# Tuning a helical minibinder against HapK

The binder covered a helical patch on HapK, a REDY-like protein from Hyphomicrobiales. The patch combined hydrophobic and aromatic side chains with small hydroxyl-bearing residues and a few charges, and the 91-residue minibinder lay across it with its first two helices.

Target sequence: MHKMYVMYNLKPGVTMEQYRLWSKEIDQRITPGQPGMIRFEIYEMLGSETGGEPFLQIVEDIEVEDFDAWMETTRQQGMAYVESTLPSLIDESSRKIMYGKRIVADLPHGSRPPVPSLGFK

Starting binder: NEEEEEEFEEEIKDFIRSSAKFLLILLRASGTEEAKEKIIEFLKMGLGYAFDLAKDRGNDEMMELIASLLSEVDDNADNLEELLERIIEEN

Here is the predicted structure of the unmutated complex.
């Protein structure tokens, strides 16, 4: 099982509203159902620690059974519509893909700690 | 069951309408002949994906609907904006 991040900026002249439509109605309807996909979440990045713009506007937060197999799946017919339309929306020179493995701690609460309570005191 | 199949059919129709809505936005942003040719290719790919879903489900009615739309794409290449608008408005 591999963790992936796919990150990019939108093409000049493409609005976030246009990207959201494509993401919700085409990408997220097709990609999560493809062989080897475990988790597919898309984030619109809002800013940076210093209060400026984010380094990249979109982060795809992905888990797959295997990175090399997934990259092959993206070249198959089941992904053709997504992969052919994506270049109409994004600055391809900004696109970055990396993958890795989760570093797991042996914790009393399992592999994911509880979400802290947001108190209104 | 019949409720699950009706839900599947509505999901496919929504996908087709949403695809047409996205492609119409692309067409209006750039109406060049090169852009029109690409948008026709994209539309055929989206309809092809929807057809494969219907085929895998054995849903003959949806297969026939999608095949009819694919035929209309070829017949209406010169009126692409009107075709996309009609797809968006159909239920």
């Amino acid at each position: 099982m591999h963790k992936m991040y796919v990150m990019y900026n939108l093409k000049p002249g493409v609005t976030m509203e246009q990207y959201r439509l494509w993401s919700k109605e085409i990408d997220q309807r097709i990609t999560p159902g493809q062989p080897g996909m475990i988790r597919f979440e898309i984030y619109e990045m809002l800013g940076s620690e210093t209060g400026g713009e984010p380094f990249l506007q979109i982060v795809e937060d992905i888990e797959v059974e295997d990175f090399d197999a997934w990259m092959e799946t993206t070249r198959q017919q089941g992904m053709a519509y997504v992969e052919s339309t994506l270049p109409s929306l994004i600055d391809e020179s900004s696109r970055k893909i990396m993958y890795g493995k989760r570093i797991v701690a042996d914790l009393p609460h399992g592999s994911r700690p509880p979400v802290p309570s947001l108190g209104f005191k | 069951n019949e409720e699950e199949e009706e839900e599947f059919e509505e999901e496919i129709k929504d996908f087709i309408r949403s695809s047409a809505k996205f492609l119409l936005i692309l067409l209006r942003a750039s109406g060049t002949e090169e852009a029109k040719e690409k948008i026709i290719e994209f539309l055929k790919m989206g309809l092809g994906y929807a057809f494969d879903l219907a085929k895998d489900r054995g849903n003959d009615e949806m297969m026939e609907l999608i095949a009819s739309l694919l035929s209309e794409v070829d017949d209406n290449a010169d009126n692409l904006e009107e075709l996309l608008e009609r797809i968006i408005e159909e239920n």

All structures and binding effects here were computed and would need experiments to confirm them. Each step was compared with the baseline, meaning the best design up to that point. Mutated positions belong to the binder, and HapK residues are labelled as the target's.

## Step 1

Helix 2 took F to Q at position 42, M to N at 45 and G to V at 46. F42 had rested on target S84 and T85, M45 on target Y81 and S84, and G46 had grazed target Y81. The trio made for a far worse predicted binder, with no reliable pose. Lost hydrophobic surface or crowding by valine could have been responsible.

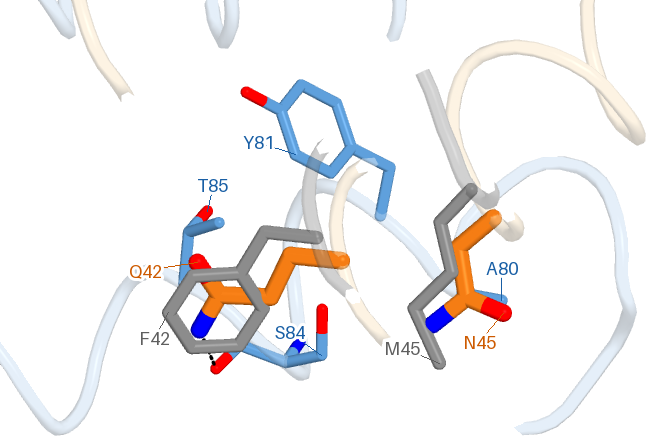
F42Q and M45N by target Y81, S84 and T85, with old side chains gray, new ones orange and target residues blue. In every panel, a dashed line is a polar contact in that particular model; the description keeps to bonds found in a majority of the models.

## Step 2

The mutations were F to Y at position 15 and F to L at 22 and 42. F15 had touched target R29, I30 and Y81; F22, target W22, I26, T85 and L89; and F42, target S84 and T85. The prediction was that together they greatly weakened binding. L42 kept its partners, but Y15 lost target I30, L22 lost target T85 and L89, and binder E11 lost its backbone hydrogen bond with target R29. Thinner packing was a plausible cause.

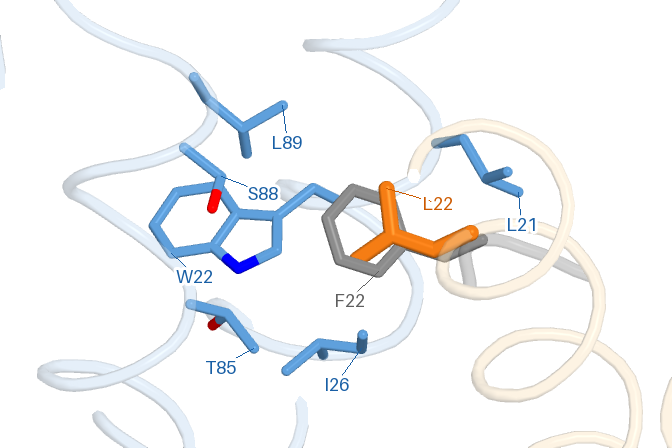
F22L among target W22, I26, T85 and L89.

## Step 3

S to N at position 18 replaced a helix 1 serine hydrogen-bonded to target E25. Computed binding came out tighter, and N18 joined the baseline. Asparagine made the same kind of bond to the same partner, so the contacts did not explain the gain.

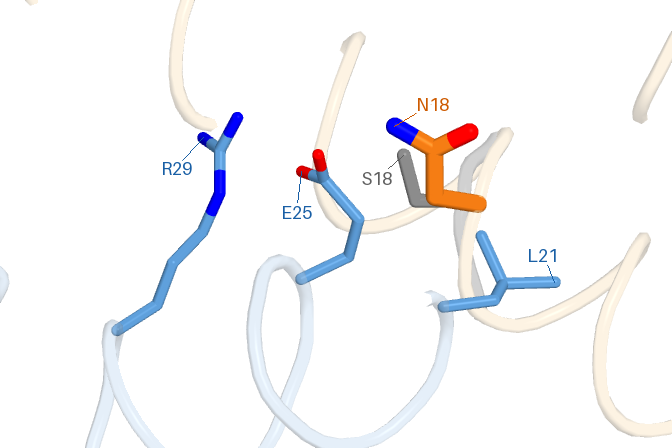
S18N beside target L21, E25 and R29.

## Step 4

Next came E to F at position 11, S to H at 19 and L to S at 53. E11 had a backbone hydrogen bond with target R29, S19 hydrogen-bonded to target Y81, and both E11 and L53 touched target F120, near the C terminus. The variant was expected to bind far worse. No dependable complex emerged, leaving the individual effects unresolved.

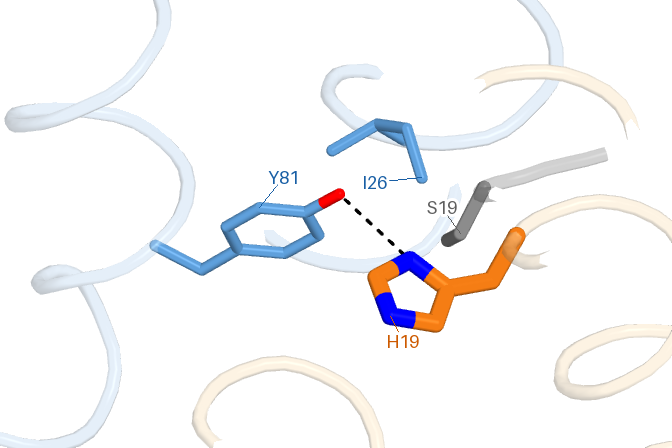
S19H near target I26 and Y81.

## Step 5

F to E at position 15 was paired with F to I at 42. The rings had contacted target R29, I30, Y81 and F120, and target S84 and T85, respectively. Predicted affinity fell far below the baseline, and the binder's placement became uncertain. Putting a charge against target I30 and Y81 may have been costly, though that mutation was not tested alone.

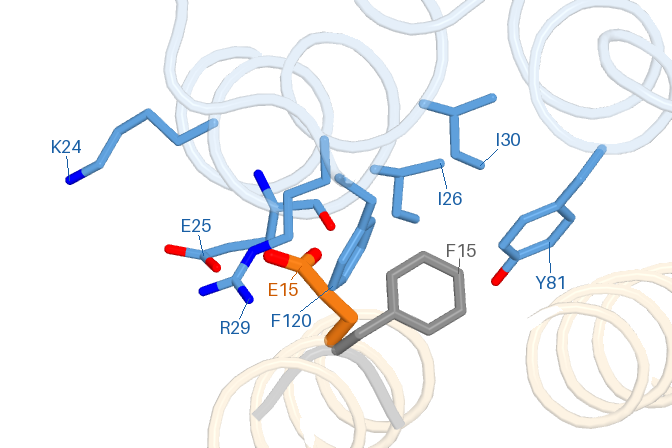
F15E laid onto the earlier design's pose, near target R29, I30, Y81 and F120.

## Step 6

This step combined L to M at position 26, F to M at 42 and Y to L at 49. L26 had touched target S88; F42, target S84 and T85; and Y49, target I30 and F120. The result was a much poorer binder in the model. M26 kept its contact, but M42 lost target S84, and both L49 and binder I12 lost target F120. Trading rings for aliphatic side chains may have left too little surface covered.

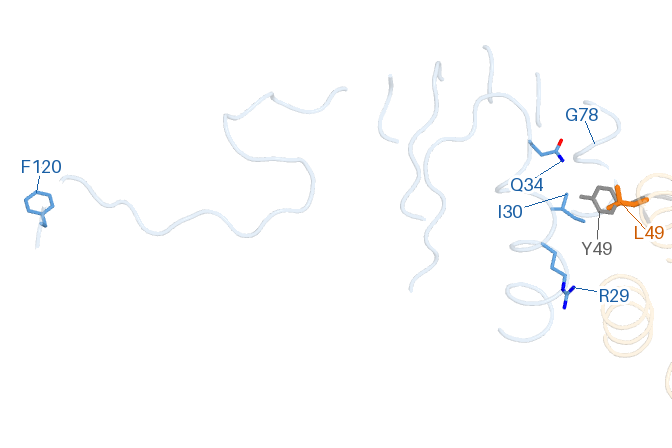
Y49L near target I30 and F120.

## Step 7

E to D at position 11 shortened a helix 1 residue that touched target F120 and had a backbone hydrogen bond with target R29. Predicted binding stayed about the same, so E11 remained. D11 preserved both interactions, although binder Y49 lost touch with target F120. The acid's length seemed to matter little.

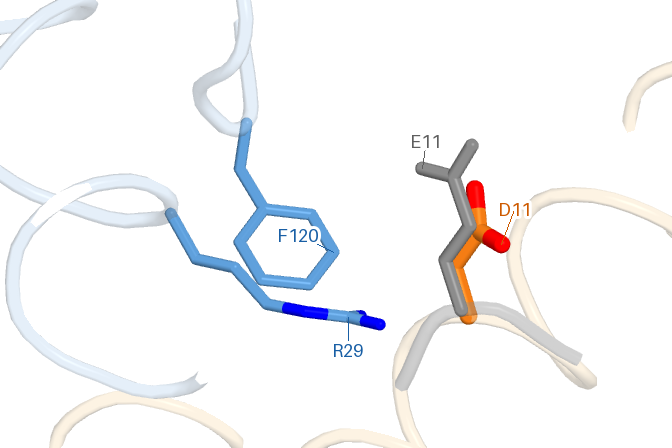
E11D beside target R29 and F120.

## Step 8

The mutations were L to T at position 26, M to V at 45 and Y to V at 49. The originals had covered target S88, target Y81 and S84, and target I30 and F120, respectively. Computed binding was far weaker, without a trustworthy pose. All the replacements were shorter and beta-branched, which could have cost both reach and helix stability.

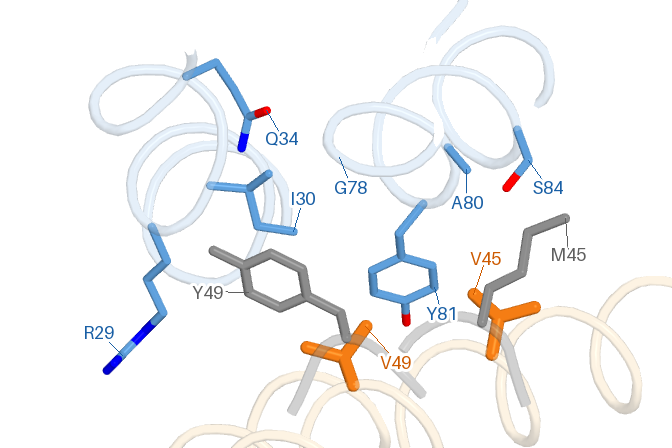
Y49V and M45V facing target I30, A80, Y81 and S84.

## Step 9

L to M at position 26, next to target S88, came with G to V at 46, which had brushed target Y81. The pair was predicted to bind much worse and found no convincing placement. As in step 1, valine may have taken up room needed by the target's tyrosine.

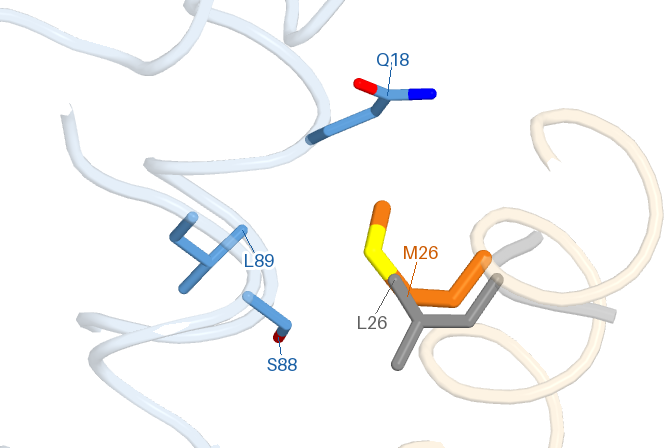
L26M near target Q18, S88 and L89.

## Step 10

Here the mutations were S to A at position 19, F to N at 42 and E to A at 90. S19 had hydrogen-bonded to target Y81, F42 had lain on target S84 and T85, and E90, in helix 4, had no stable target contact. Modelled affinity dropped steeply, and no clear pose formed. Giving up the hydroxyl and the ring together may have been too much.

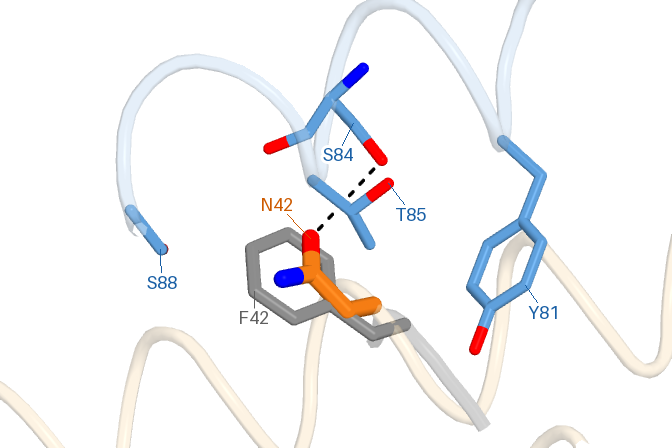
F42N beside target S84, T85 and S88.

## Step 11

F to S at position 15 went in with K to R at 21 and L to A at 53. F15 had contacted target R29, I30, Y81 and F120, K21 had skimmed target L21, and L53 had touched target F120. These made for a far worse computed binder with an unresolved position. Stripping away large hydrophobic side chains was the likeliest explanation.

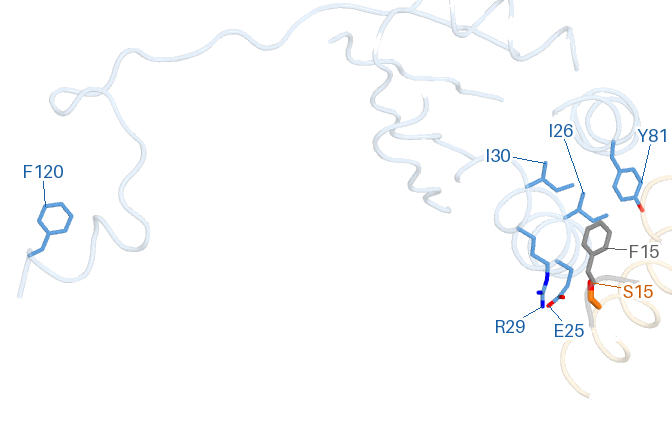
F15S near target R29, I30, Y81 and F120.

## Step 12

L to M at position 26 was combined with F to N at 42, replacing the residues against target S88 and against target S84 and T85. The prediction was stronger binding, and both mutations entered the baseline.

M26 now also reached target L89, while N42 kept its neighbours and hydrogen-bonded to target S84, as did binder K38. Binder D14 gained a salt bridge with target R29 but approached the like-charged target E25. Binder E11 lost its bond to target R29, and binder I12 and F15 left target F120. An amide plausibly suited the hydroxyl-rich surface, but neither mutation was isolated. Both had appeared in much weaker variants, so their company evidently mattered.

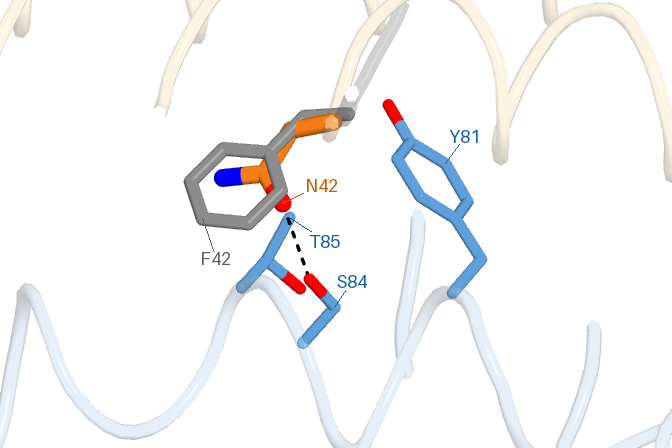
F42N against target Y81, S84 and T85.

## Step 13

The mutations were N to G at position 18, L to H at 23 and K to Q at 38. N18 and K38 had hydrogen-bonded to target E25 and S84, respectively, while L23 had hardly reached target Y81. Computed binding tightened, and all three were carried forward.

Both old hydrogen bonds disappeared, but H23 made one to target Y81. Binder I25 gained target L21, binder M26 gained target Q18, and binder D14 no longer sat close to the charge of target E25. The new bond, closer packing and reduced repulsion could each have helped.

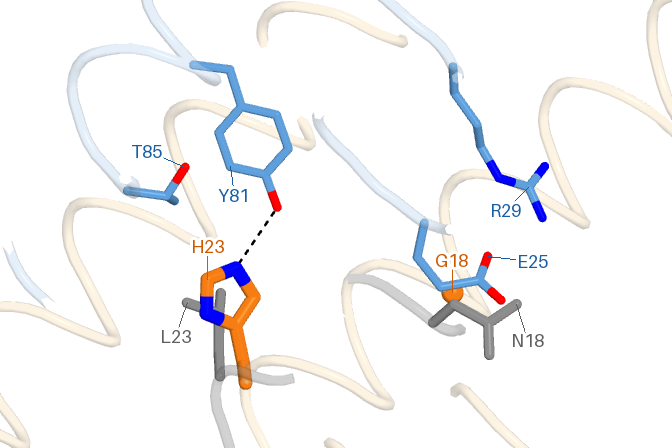
N18G and L23H near target E25, R29, Y81 and T85.

## Step 14

F to I at position 15 removed the ring lying on target R29, I30 and Y81. The binder was expected to bind worse, so F15 stayed. I15 reached only target R29, and binder H23 lost its hydrogen bond to target Y81. Hydrophobicity alone was apparently insufficient without the ring's reach.

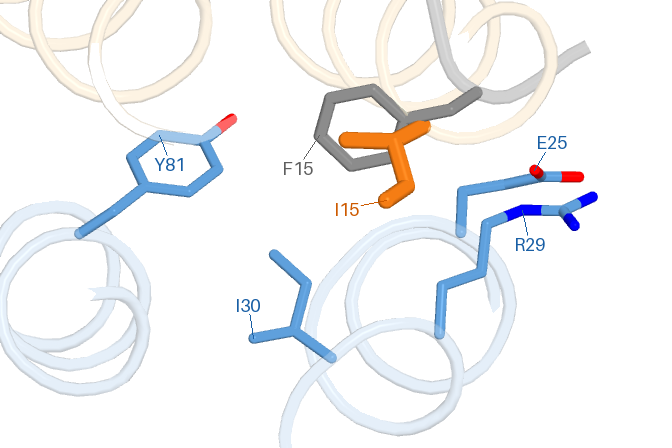
F15I beside target R29, I30 and Y81.

## Step 15

Helix 2 received M to T at position 45, Y to M at 49 and D to L at 52. M45 had covered target A80, Y81 and S84, Y49 had touched target I30, and D52 had grazed target Q77. Predicted affinity declined from the baseline.

T45 lost target S84, M49 traded target I30 for target G78, Y81 and F120, and L52 remained marginal. Binder E11, I12 and F15 picked up target L118. The new contacts, several with the target's tail, apparently did not make up for those lost on its helices.

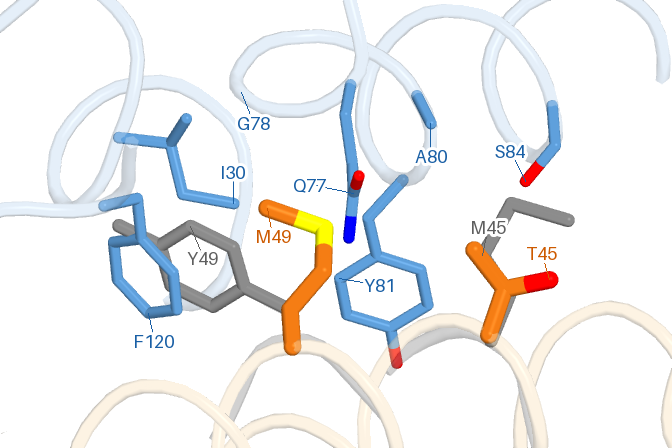
Y49M and M45T near target I30, G78, A80, Y81 and F120.

## Step 16

N to H at position 42 replaced the amide that touched target T85 and hydrogen-bonded to target S84. This left the predicted binder essentially unchanged, and N42 stayed. H42 kept both neighbours and bonded to the backbone of target S84, suggesting that either polar group could serve.

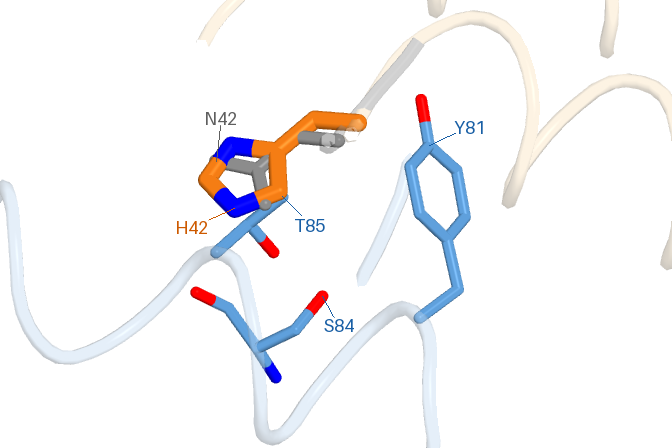
N42H by target S84 and T85.

## Step 17

S to I at position 19 removed the hydroxyl bonded to target Y81. Modelled binding held roughly level, so S19 was retained. I19 still leaned on the tyrosine without a hydrogen bond. That bond seemed dispensable here, perhaps because binder H23 supplied another.

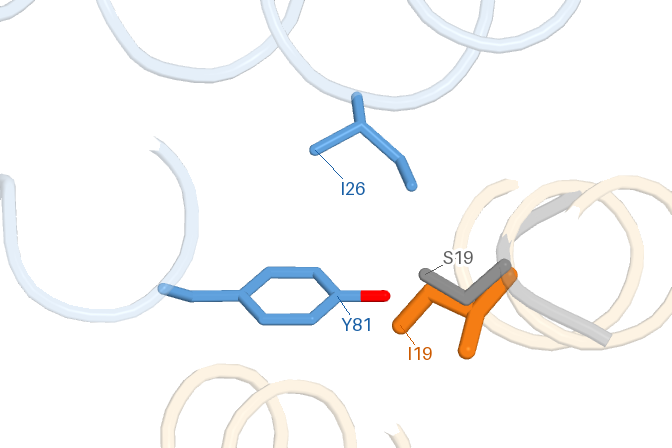
S19I near target I26 and Y81.

## Step 18

S to Y at position 19 accompanied Y to F at 49. S19 had bonded to target Y81, and Y49 had rested on target I30. Computed binding was far weaker. Y19 touched target I26 and Y81 with no hydrogen bond, while F49 kept target I30. Since isoleucine had been tolerated without that bond, tyrosine's bulk was a suspect, as was the missing hydroxyl at 49.

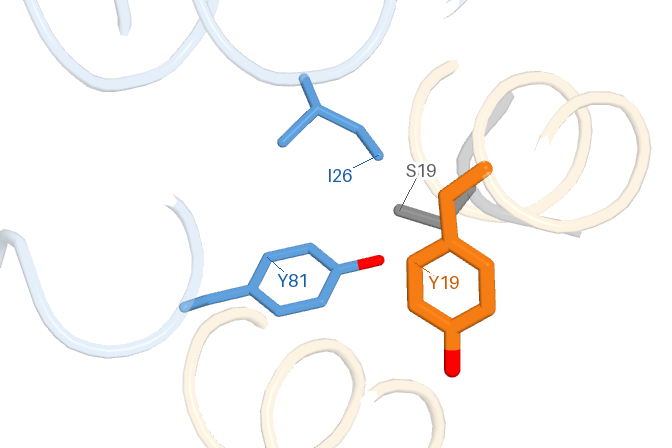
S19Y between target I26 and Y81.

## Step 19

D to E at position 14 lengthened a helix 1 acid that by then only skirted target E25 and R29. The variant was predicted to bind about the same, and D14 stayed. E14 remained equally peripheral, which probably explained the indifference.

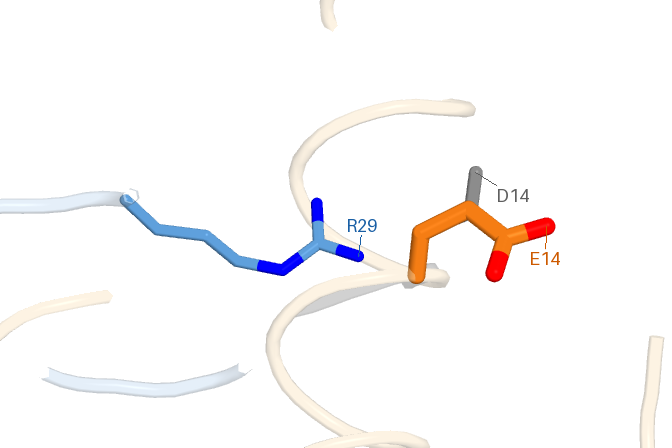
D14E near target R29.

## What HapK wants from a binder

The best design came from step 13, with a confidently modelled interface and far better predicted binding than the start. Overall it carried S to G at position 18, L to H at 23, L to M at 26, K to Q at 38 and F to N at 42.

Final binder: NEEEEEEFEEEIKDFIRGSAKFHLIMLRASGTEEAKEQIIENLKMGLGYAFDLAKDRGNDEMMELIASLLSEVDDNADNLEELLERIIEEN

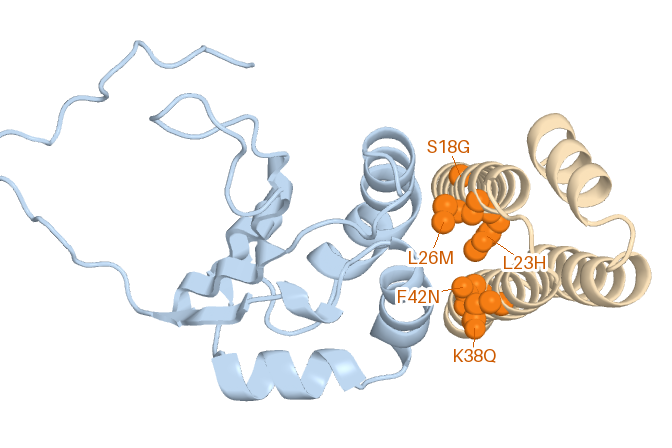
The final complex, with the target pale blue, the binder pale orange and side chains that differ from the start as orange spheres.

The predictions favored a hydrophobic centre on the target's helices. Binder F15 spanned target R29, I30 and Y81, and isoleucine could not replace it. F22 covered target L21, W22, I26, T85 and L89, with I25 and M26 extending the packing to target Q18. M45 lay over target A80, Y81 and S84, and Y49 over target I30. Positions 22, 45 and 49 changed only in combinations, so the case for those large side chains was less direct.

Around that centre, the models favored polar partners for the target's hydroxyl region: histidine at 23 for target Y81, and asparagine or histidine at 42 for target S84. Position 19 accepted serine or isoleucine, and acid length at 11 and 14 made little difference.

The predictions argued against shrinking or charging position 15. They also cautioned, from combined mutations only, against rings at 19, valine at 46 and shortening several hydrophobic contact residues at once.